# Editing a nanobody against a cupin domain-containing protein

A proline stands out in the binding site of this cupin domain-containing protein from Actinomycetota. It lies beside a tyrosine in a loop near the N terminus, and several aromatic side chains of the starting nanobody gather around it.

Target sequence: MTVDVASVPRPDWSPLPYEGCVGVESRVLVREDDFFLAMLRFQPEGTIHEHPGPSDTIVVCIDGEGMTSVAGETAPIRSGERVLWPKGVPHRLWTEASTMTTLMVERPGRPG

Starting nanobody, 112 residues: EVQLVESGGGLVQAGGSLRLSCVASGISASLDFLAWYRQPPGNERDWVATIRLDFIYYADSVKGRFTVSRDNAKNTLYLQMNSLEPEDTATYYCWDYFDNIWGQGTLVTVSS

Folding the sequences together gives this model.
Amino acid sequence: MTVDVASVPRPDWSPLPYEGCVGVESRVLVREDDFFLAMLRFQPEGTIHEHPGPSDTIVVCIDGEGMTSVAGETAPIRSGERVLWPKGVPHRLWTEASTMTTLMVERPGRPG
Amino acid sequence: EVQLVESGGGLVQAGGSLRLSCVASGISASLDFLAWYRQPPGNERDWVATIRLDFIYYADSVKGRFTVSRDNAKNTLYLQMNSLEPEDTATYYCWDYFDNIWGQGTLVTVSS
């Protein structure tokens, strides 16, 4: 058994390619056929504006705090908590006064 | 490494149409996580449209006028631009936002 330790590419932090996303940047850490792992960092008053996505998604807050919505229903999300975004359901994630760092795991659905 | 090459830009009168192409090549090249951006002269790069798996998103400013499509056999992403306006004048870029790789851009000039 060989312990498989490898470097992953660390692209620069980059903006999100959607309307209305401000004060937030992402970095893809792992890309596999059946999931993607990214890190998100939010400035205060940053937002991933509401939109639906193609994948069931888990967002874990690992530092700071913010707010999330799913189908228009809003809740706080704090360090150590997670939110589930179902495929095709509009969702949003944002900060108010705090910064926030999250991990995002996206499970692509089968092509229709 | 992924490479992206845009083409199809040129001079067109207002009200006209152009189709831009973005050819993706290289190991692990994919059409699943690409975006179109544009940079008007003297301005910052603006988001135009995004493909994420089977979802396509458009900026409000181009919705209804621009259409994204793919030809997987040619590894090519297209941007069909109709009803062009002078404010659409820009260098248009294709961006692989998972690998953080940009194309070199193609210039579109819309004259009155």

All structures and binding outcomes here are computational estimates, and none has been measured. Numbering is sequential along each chain, with no antibody scheme applied. Every edit is in the nanobody, and each trial is compared with the working design, the best one so far.

At the start, nanobody Tyr37, Trp47, Thr50 and Tyr97 surround that proline, target Pro17. CDR2 covers the target's His51–Pro54 loop, while CDR3 reaches the strands bearing target Val28, Arg31 and Phe36.

## Trial 1

With p.Thr50Asn, p.Phe55Leu and p.Tyr57Gly in CDR2, computed binding goes down sharply. No reliable complex emerges. Thr50 had hydrogen-bonded to the backbone of target Pro17, Phe55 had covered target Pro52–Pro54, and Tyr57 had lain against target Tyr18 and His51 while bonding to the Pro52 backbone. Removing two rings plausibly strips away much of the contact surface, but no single edit can be blamed.

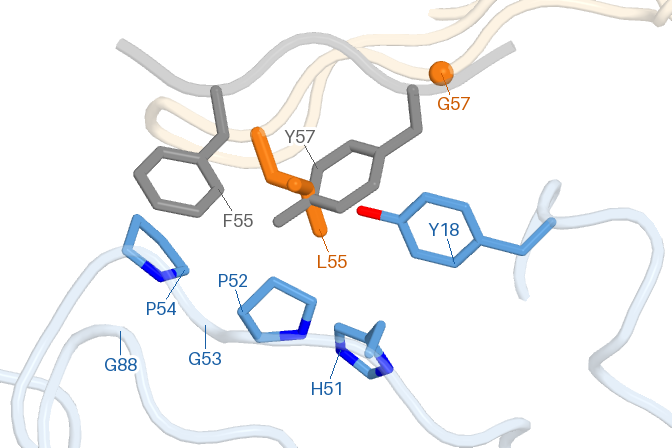
Edits p.Phe55Leu and p.Tyr57Gly near target Tyr18 and His51–Pro54, with old side chains gray, new ones orange and target residues blue. These views use one predicted model apiece and draw its polar contacts as dashes; the text counts only contacts that most of the models share.

## Trial 2

After p.Ala59Leu in CDR2, computed binding holds steady. Both alanine and leucine only graze target Glu19, so the added bulk apparently finds nothing to fill. The edit is not kept.

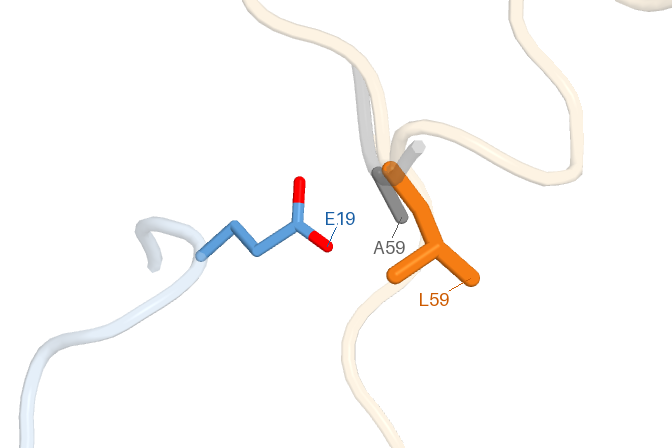
Edit p.Ala59Leu beside target Glu19.

## Trial 3

Combining p.Tyr57Pro in CDR2 with p.Tyr97Leu and p.Phe98Asp in CDR3 sends computed binding far down. The binder cannot be placed with confidence. Tyr57 is again removed from target Tyr18 and His51, Tyr97 from target Pro17, and Phe98 from target Val28, Arg31 and Phe36. Aspartate might pair with the arginine but is a poor partner for valine and phenylalanine. The three effects cannot be separated.

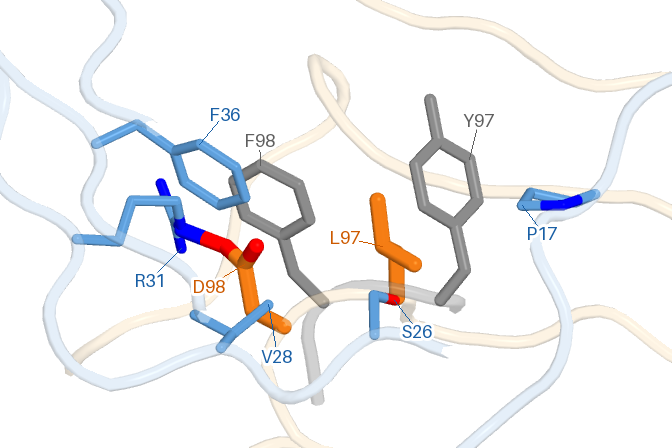
Edits p.Phe98Asp and p.Tyr97Leu with target Pro17, Val28, Arg31 and Phe36.

## Trial 4

With p.Phe33Asp and p.Ala35Trp in CDR1 and p.Asn100Ile in CDR3, computed binding goes down steeply. The model offers no trustworthy arrangement. Phe33 had rested against target Phe36, while Ala35 brushed target Pro17 and Asn100 brushed target Pro11 and Asp12. A carboxylate beside an aromatic ring, or a tryptophan crowded into an alanine's space, could be responsible.

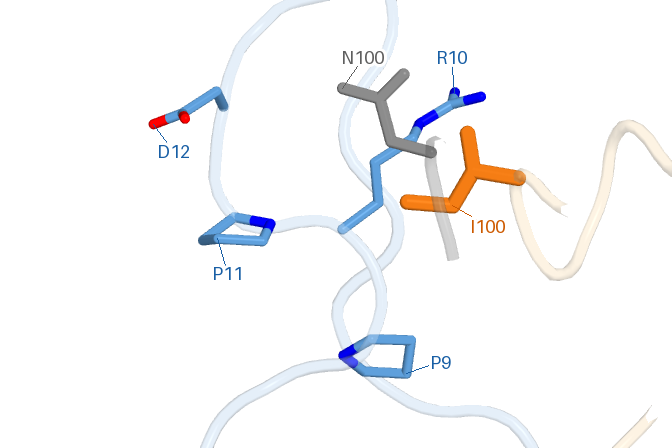
Edit p.Asn100Ile beside target Pro9–Asp12.

## Trial 5

The CDR3 edit p.Asp99Leu makes computed binding go down. Asp99 had formed a salt bridge with target Arg31. The nanobody now docks differently, with Leu99 against target Tyr18, which suggests that the charge pair helps set its orientation. The starting sequence remains the working design.

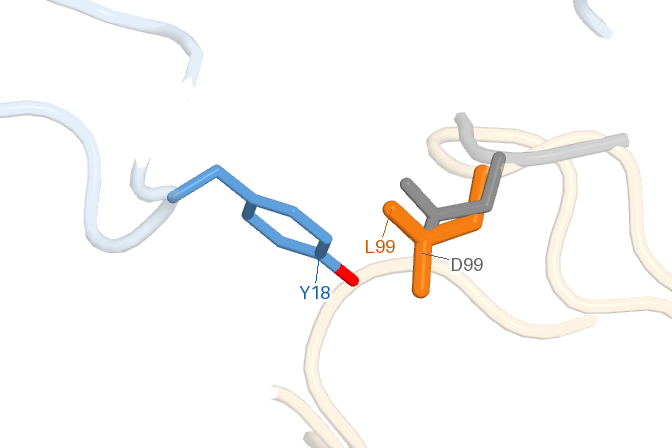
Edit p.Asp99Leu near target Tyr18, with the old binder laid onto the new pose.

## Trial 6

With p.Leu53Phe in CDR2, computed binding goes down by a large margin. Phenylalanine meets the same target residues as leucine did, Pro54 and Pro108, so the contacts do not explain the loss. A rigid ring may simply fit less well against these prolines.

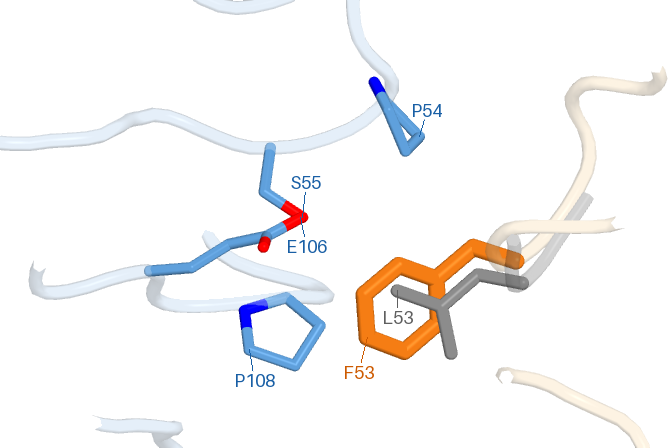
Edit p.Leu53Phe with target Pro54, Ser55, Glu106 and Pro108.

## Trial 7

With p.Tyr97Trp in CDR3, computed binding goes up. Tyrosine had leaned on target Pro17. Tryptophan instead spreads across target Val28, Phe36, Ala38 and Met104 and hydrogen-bonds to target Ser26. Its broad ring system, with a nitrogen able to donate a hydrogen bond, seems well matched to a nonpolar patch with a polar edge.

Elsewhere, the backbone of nanobody Ser28 bonds to target Arg31, and nanobody Asn100 bonds to the backbone of target Asp12, while Tyr37 loses touch with target Pro17. Trp97 enters the working design.

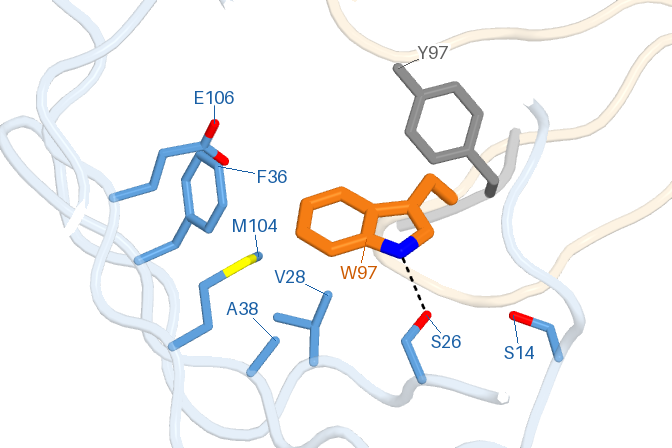
Edit p.Tyr97Trp with target Ser26, Val28, Phe36, Ala38 and Met104.

## Trial 8

Under p.Arg52Tyr in CDR2, computed binding goes down. Arginine had made a salt bridge with target Glu106 and a hydrogen bond to target Tyr18, while touching target Pro54. Tyrosine contacts the same residues and hydrogen-bonds to Glu106, but loses the charge pair and the bond to Tyr18. Nanobody Ser28, Trp47 and Asp60 also lose hydrogen bonds. In this setting, the ring apparently fails to repay those polar losses.

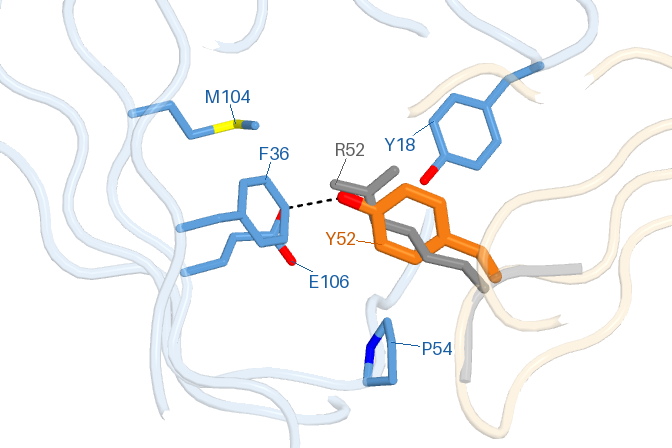
Edit p.Arg52Tyr with target Tyr18, Pro54 and Glu106.

## Trial 9

Together, p.Ser28Thr and p.Asp32Glu in CDR1 and p.Phe55Met in CDR2 leave computed binding about level. Thr28 retains the bond to target Arg31, which comes from the backbone and so needs no particular side chain. Nanobody Glu32 just reaches that arginine, and Met55 covers target Pro52–Pro54 as phenylalanine did. None of the edits is carried forward.

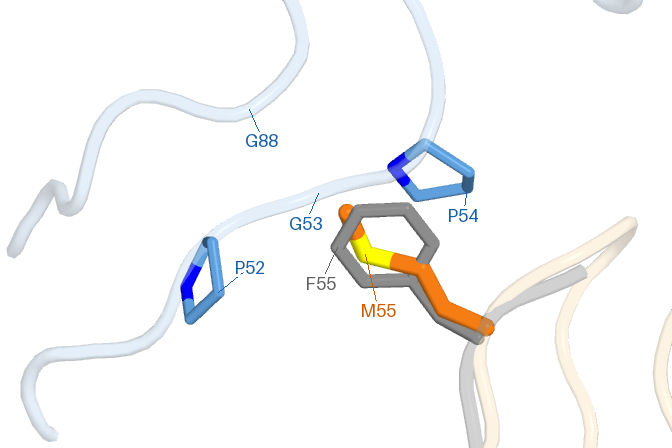
Edit p.Phe55Met against target Pro52, Gly53 and Pro54.

## Trial 10

On its own, the CDR1 edit p.Asp32Glu leaves computed binding essentially unchanged. The aspartate had no consistent partner, and the longer glutamate only skims target Arg31. Nanobody Ser30 gains a hydrogen bond to that arginine without evident benefit. The working design keeps Asp32.

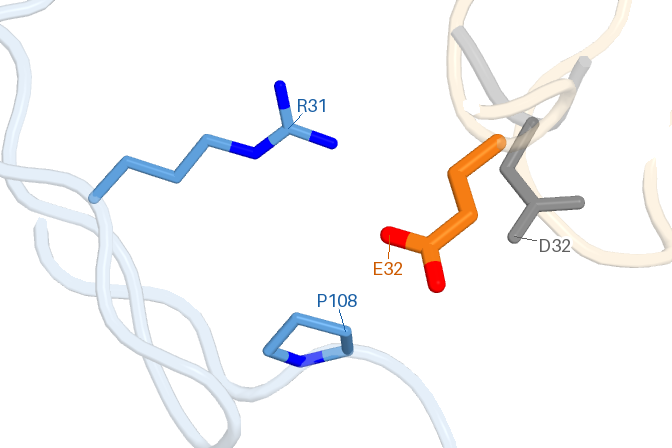
Edit p.Asp32Glu near target Arg31 and Pro108.

## Trial 11

With p.Ser30Ile in CDR1 and p.Thr50Lys and p.Leu53Phe in CDR2, computed binding goes far down. No dependable binding mode is found. Ser30 had made only glancing contact with target Arg31, whereas Thr50 had bonded to the target Pro17 backbone, where a long, charged lysine may be hard to fit. However, Phe53, replacing the leucine against target Pro54 and Pro108, was already very costly alone and could account for the result.

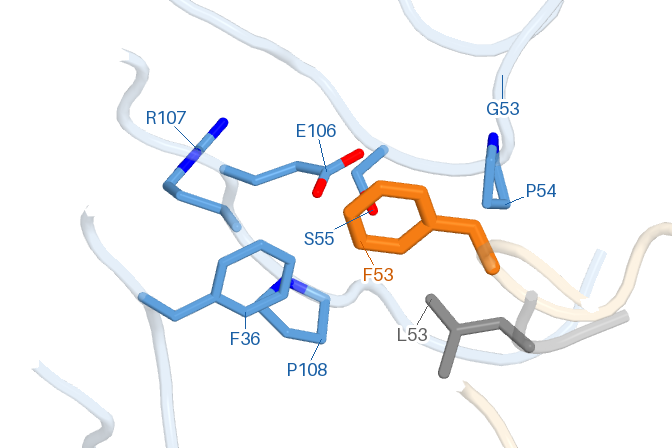
Edit p.Leu53Phe near target Pro54 and Pro108, with the variant laid onto the earlier design's pose.

## Trial 12

The set p.Phe33His in CDR1, p.Arg52Tyr in CDR2 and p.Trp97Phe in CDR3 takes computed binding down heavily. The position of the binder becomes uncertain. Phe33 and Trp97 had both contacted target Phe36, and Arg52 had paired with target Glu106. Phenylalanine at 97 is smaller and cannot hydrogen-bond to target Ser26, but its share of the loss is unknown.

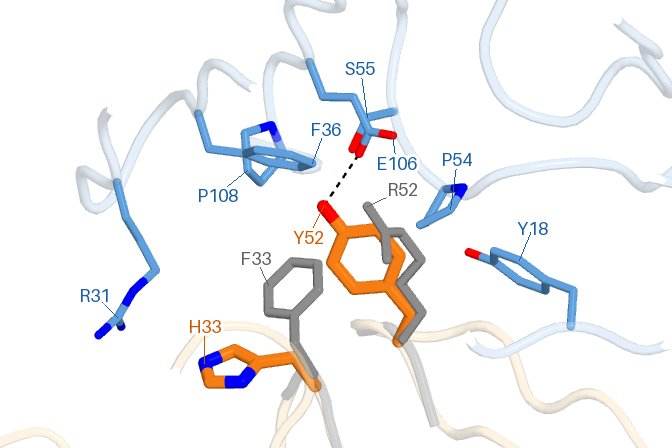
Edits p.Arg52Tyr and p.Phe33His with target Tyr18, Phe36, Pro54 and Glu106.

## Trial 13

With p.Phe55Met alone in CDR2, computed binding stays about the same. Methionine takes over the contacts with target Pro52, Gly53 and Pro54, suggesting that this surface needs nonpolar cover but not necessarily a ring. Phe55 is retained.

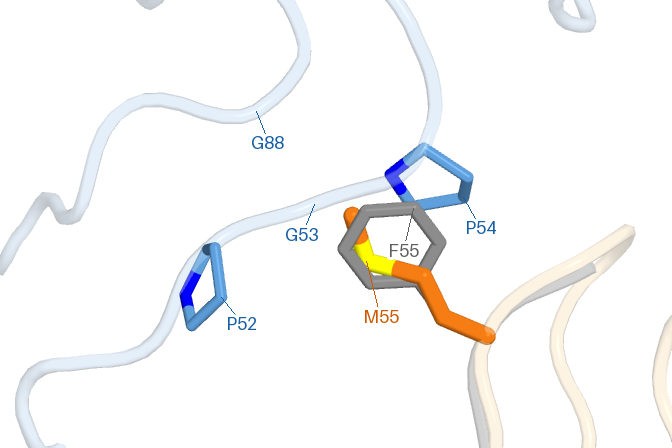
Edit p.Phe55Met beside target Pro52–Pro54 and Gly88.

## Trial 14

Introducing p.Leu31Arg in CDR1 hardly moves computed binding. The leucine had no stable contact, and the new arginine only brushes target Arg31, Glu32 and Asp33, forming no salt bridge with the acids. Nanobody Phe33 shifts from target Phe36 to target Pro17 and Tyr18 at no apparent net cost. The edit is dropped.

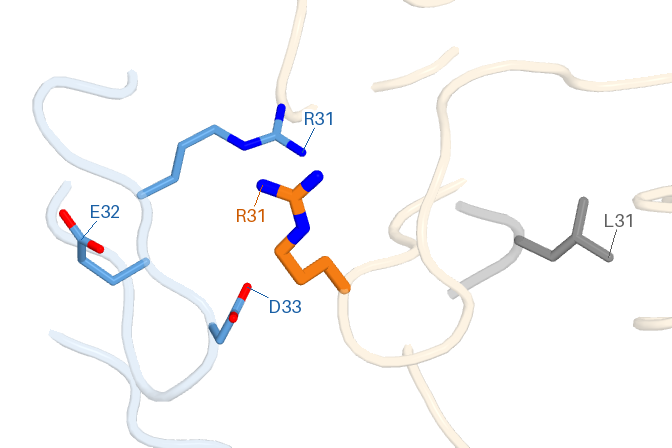
Edit p.Leu31Arg near target Arg31, Glu32 and Asp33, with the old binder laid onto the new pose.

## Trial 15

When p.Phe33Lys is made in CDR1, computed binding goes down sharply. The ring contact with target Phe36 disappears, and the nanobody adopts another pose with Lys33 lying against target Tyr18. One possible reason is that lysine brings a positive charge close to nanobody Arg52, which already engages that tyrosine.

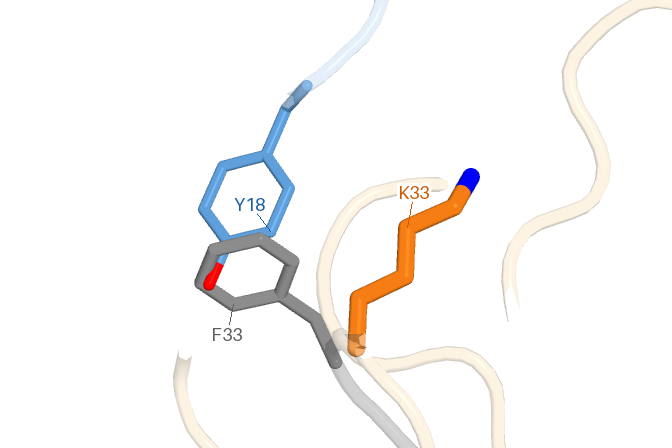
Edit p.Phe33Lys near target Tyr18, with the old binder laid onto the new pose.

## Trial 16

Following p.Trp97Asp in CDR3, computed binding goes down drastically. No convincing complex forms in the model. Tryptophan had bonded to target Ser26 and covered target Val28, Phe36, Ala38 and Met104. Aspartate is probably too short to span this patch and too costly to bury against it.

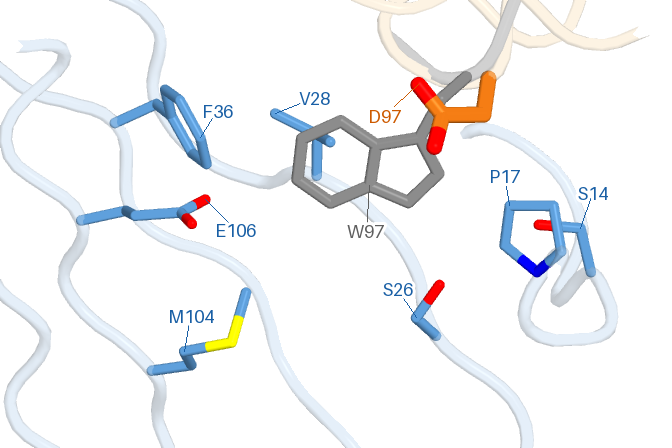
Edit p.Trp97Asp near target Ser26, Val28, Phe36 and Met104, with the variant laid onto the earlier design's pose.

## Trial 17

With p.Asp32Glu and p.Phe33Lys in CDR1 and p.Arg52Tyr in CDR2, computed binding goes up. Lys33 gives up the contact with target Phe36 and hydrogen-bonds to target Tyr18, as Arg52 previously did. Tyr52 stays against target Pro54 and trades the salt bridge for hydrogen bonds to target Ser55 and Glu106. Nanobody Glu32 again only skims target Arg31, and Trp97 loses contact with target Met104.

Singly, Lys33 and Tyr52 each lowered computed binding and Glu32 was neutral, so the gain belongs to the combination. Plausibly, lysine restores the positive charge and the bond to Tyr18 that leave with arginine, while arginine's removal makes room for lysine. Whether Glu32 is needed is untested. All three edits join the working design.

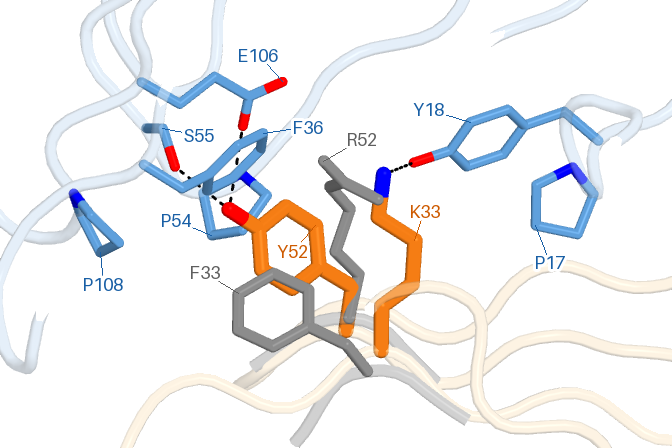
Edits p.Arg52Tyr and p.Phe33Lys with target Tyr18, Pro54, Ser55 and Glu106.

## Trial 18

With p.Asp99Asn in CDR3, computed binding goes down steeply. The model no longer settles on a credible pose. Asparagine resembles aspartate in size but lacks the charge for a salt bridge with target Arg31. Together with the leucine result, this points to a need for negative charge here.

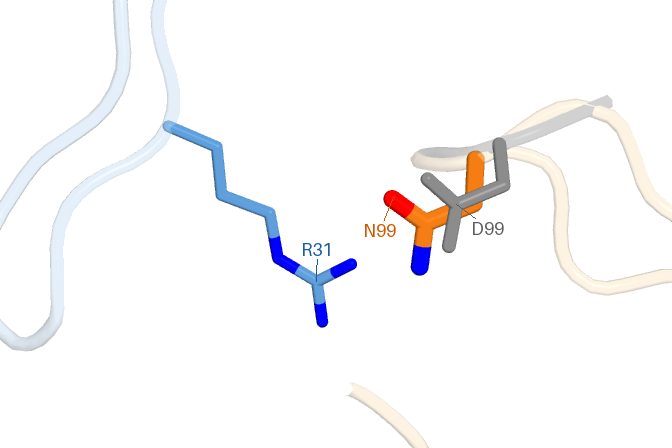
Edit p.Asp99Asn beside target Arg31, with the variant laid onto the earlier design's pose.

## Trial 19

The CDR1 edit p.Leu34Met leaves computed binding much as it was. Neither side chain makes lasting contact with the target. Nanobody Ser30 gains a bond to target Arg31 and Tyr52 reaches target Phe36, while the Asp99 salt bridge disappears. The gains may offset that loss, or the acid may matter even without a close pairing. The edit is not kept.

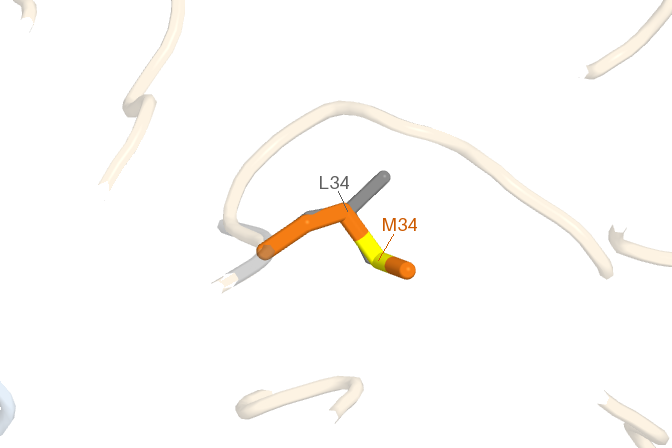
Edit p.Leu34Met, with no target residue close enough to be drawn.

## The resulting design

The best design overall is that of trial 17, carrying p.Asp32Glu, p.Phe33Lys, p.Arg52Tyr and p.Tyr97Trp. Its computed binding is above that of the start, and its interface is predicted with confidence.

Final sequence: EVQLVESGGGLVQAGGSLRLSCVASGISASLEKLAWYRQPPGNERDWVATIYLDFIYYADSVKGRFTVSRDNAKNTLYLQMNSLEPEDTATYYCWDWFDNIWGQGTLVTVSS

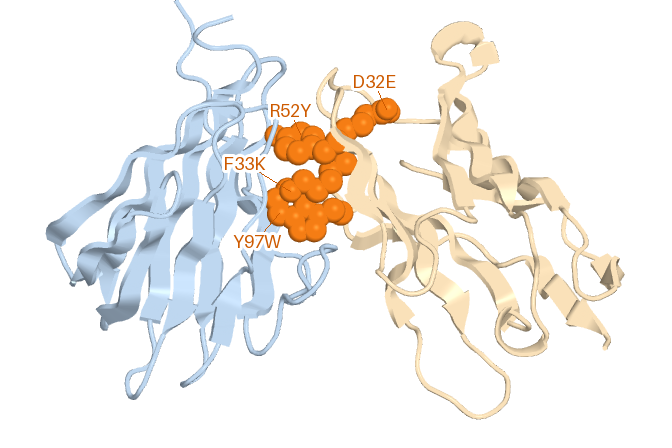
The whole final complex, with the target pale blue, the binder pale orange and side chains that differ from the start as orange spheres.

## What this target wants from a binder

In CDR3, the predictions favor tryptophan at 97, covering target Val28, Phe36 and Ala38 while bonding to Ser26, and aspartate at 99, facing target Arg31. They also favor lysine at 33 paired with tyrosine at 52, which together supply hydrogen bonds to target Tyr18, Ser55 and Glu106. Against the target's prolines, they prefer leucine at 53 and accept phenylalanine or methionine at 55.

Nanobody Tyr37, Trp47, Thr50 and Trp95 enclose target Pro17, while Tyr57 meets target Tyr18 and His51, and Phe98 meets target Val28, Arg31 and Phe36. These appear worth preserving, although they were changed only in groups or not at all. Positions 31, 32, 34 and 59 tolerate the substitutions tried, with no computed gain from any alone.

The predictions argue against aspartate at 97, an uncharged residue at 99, phenylalanine at 53, and either Lys33 or Tyr52 without the other.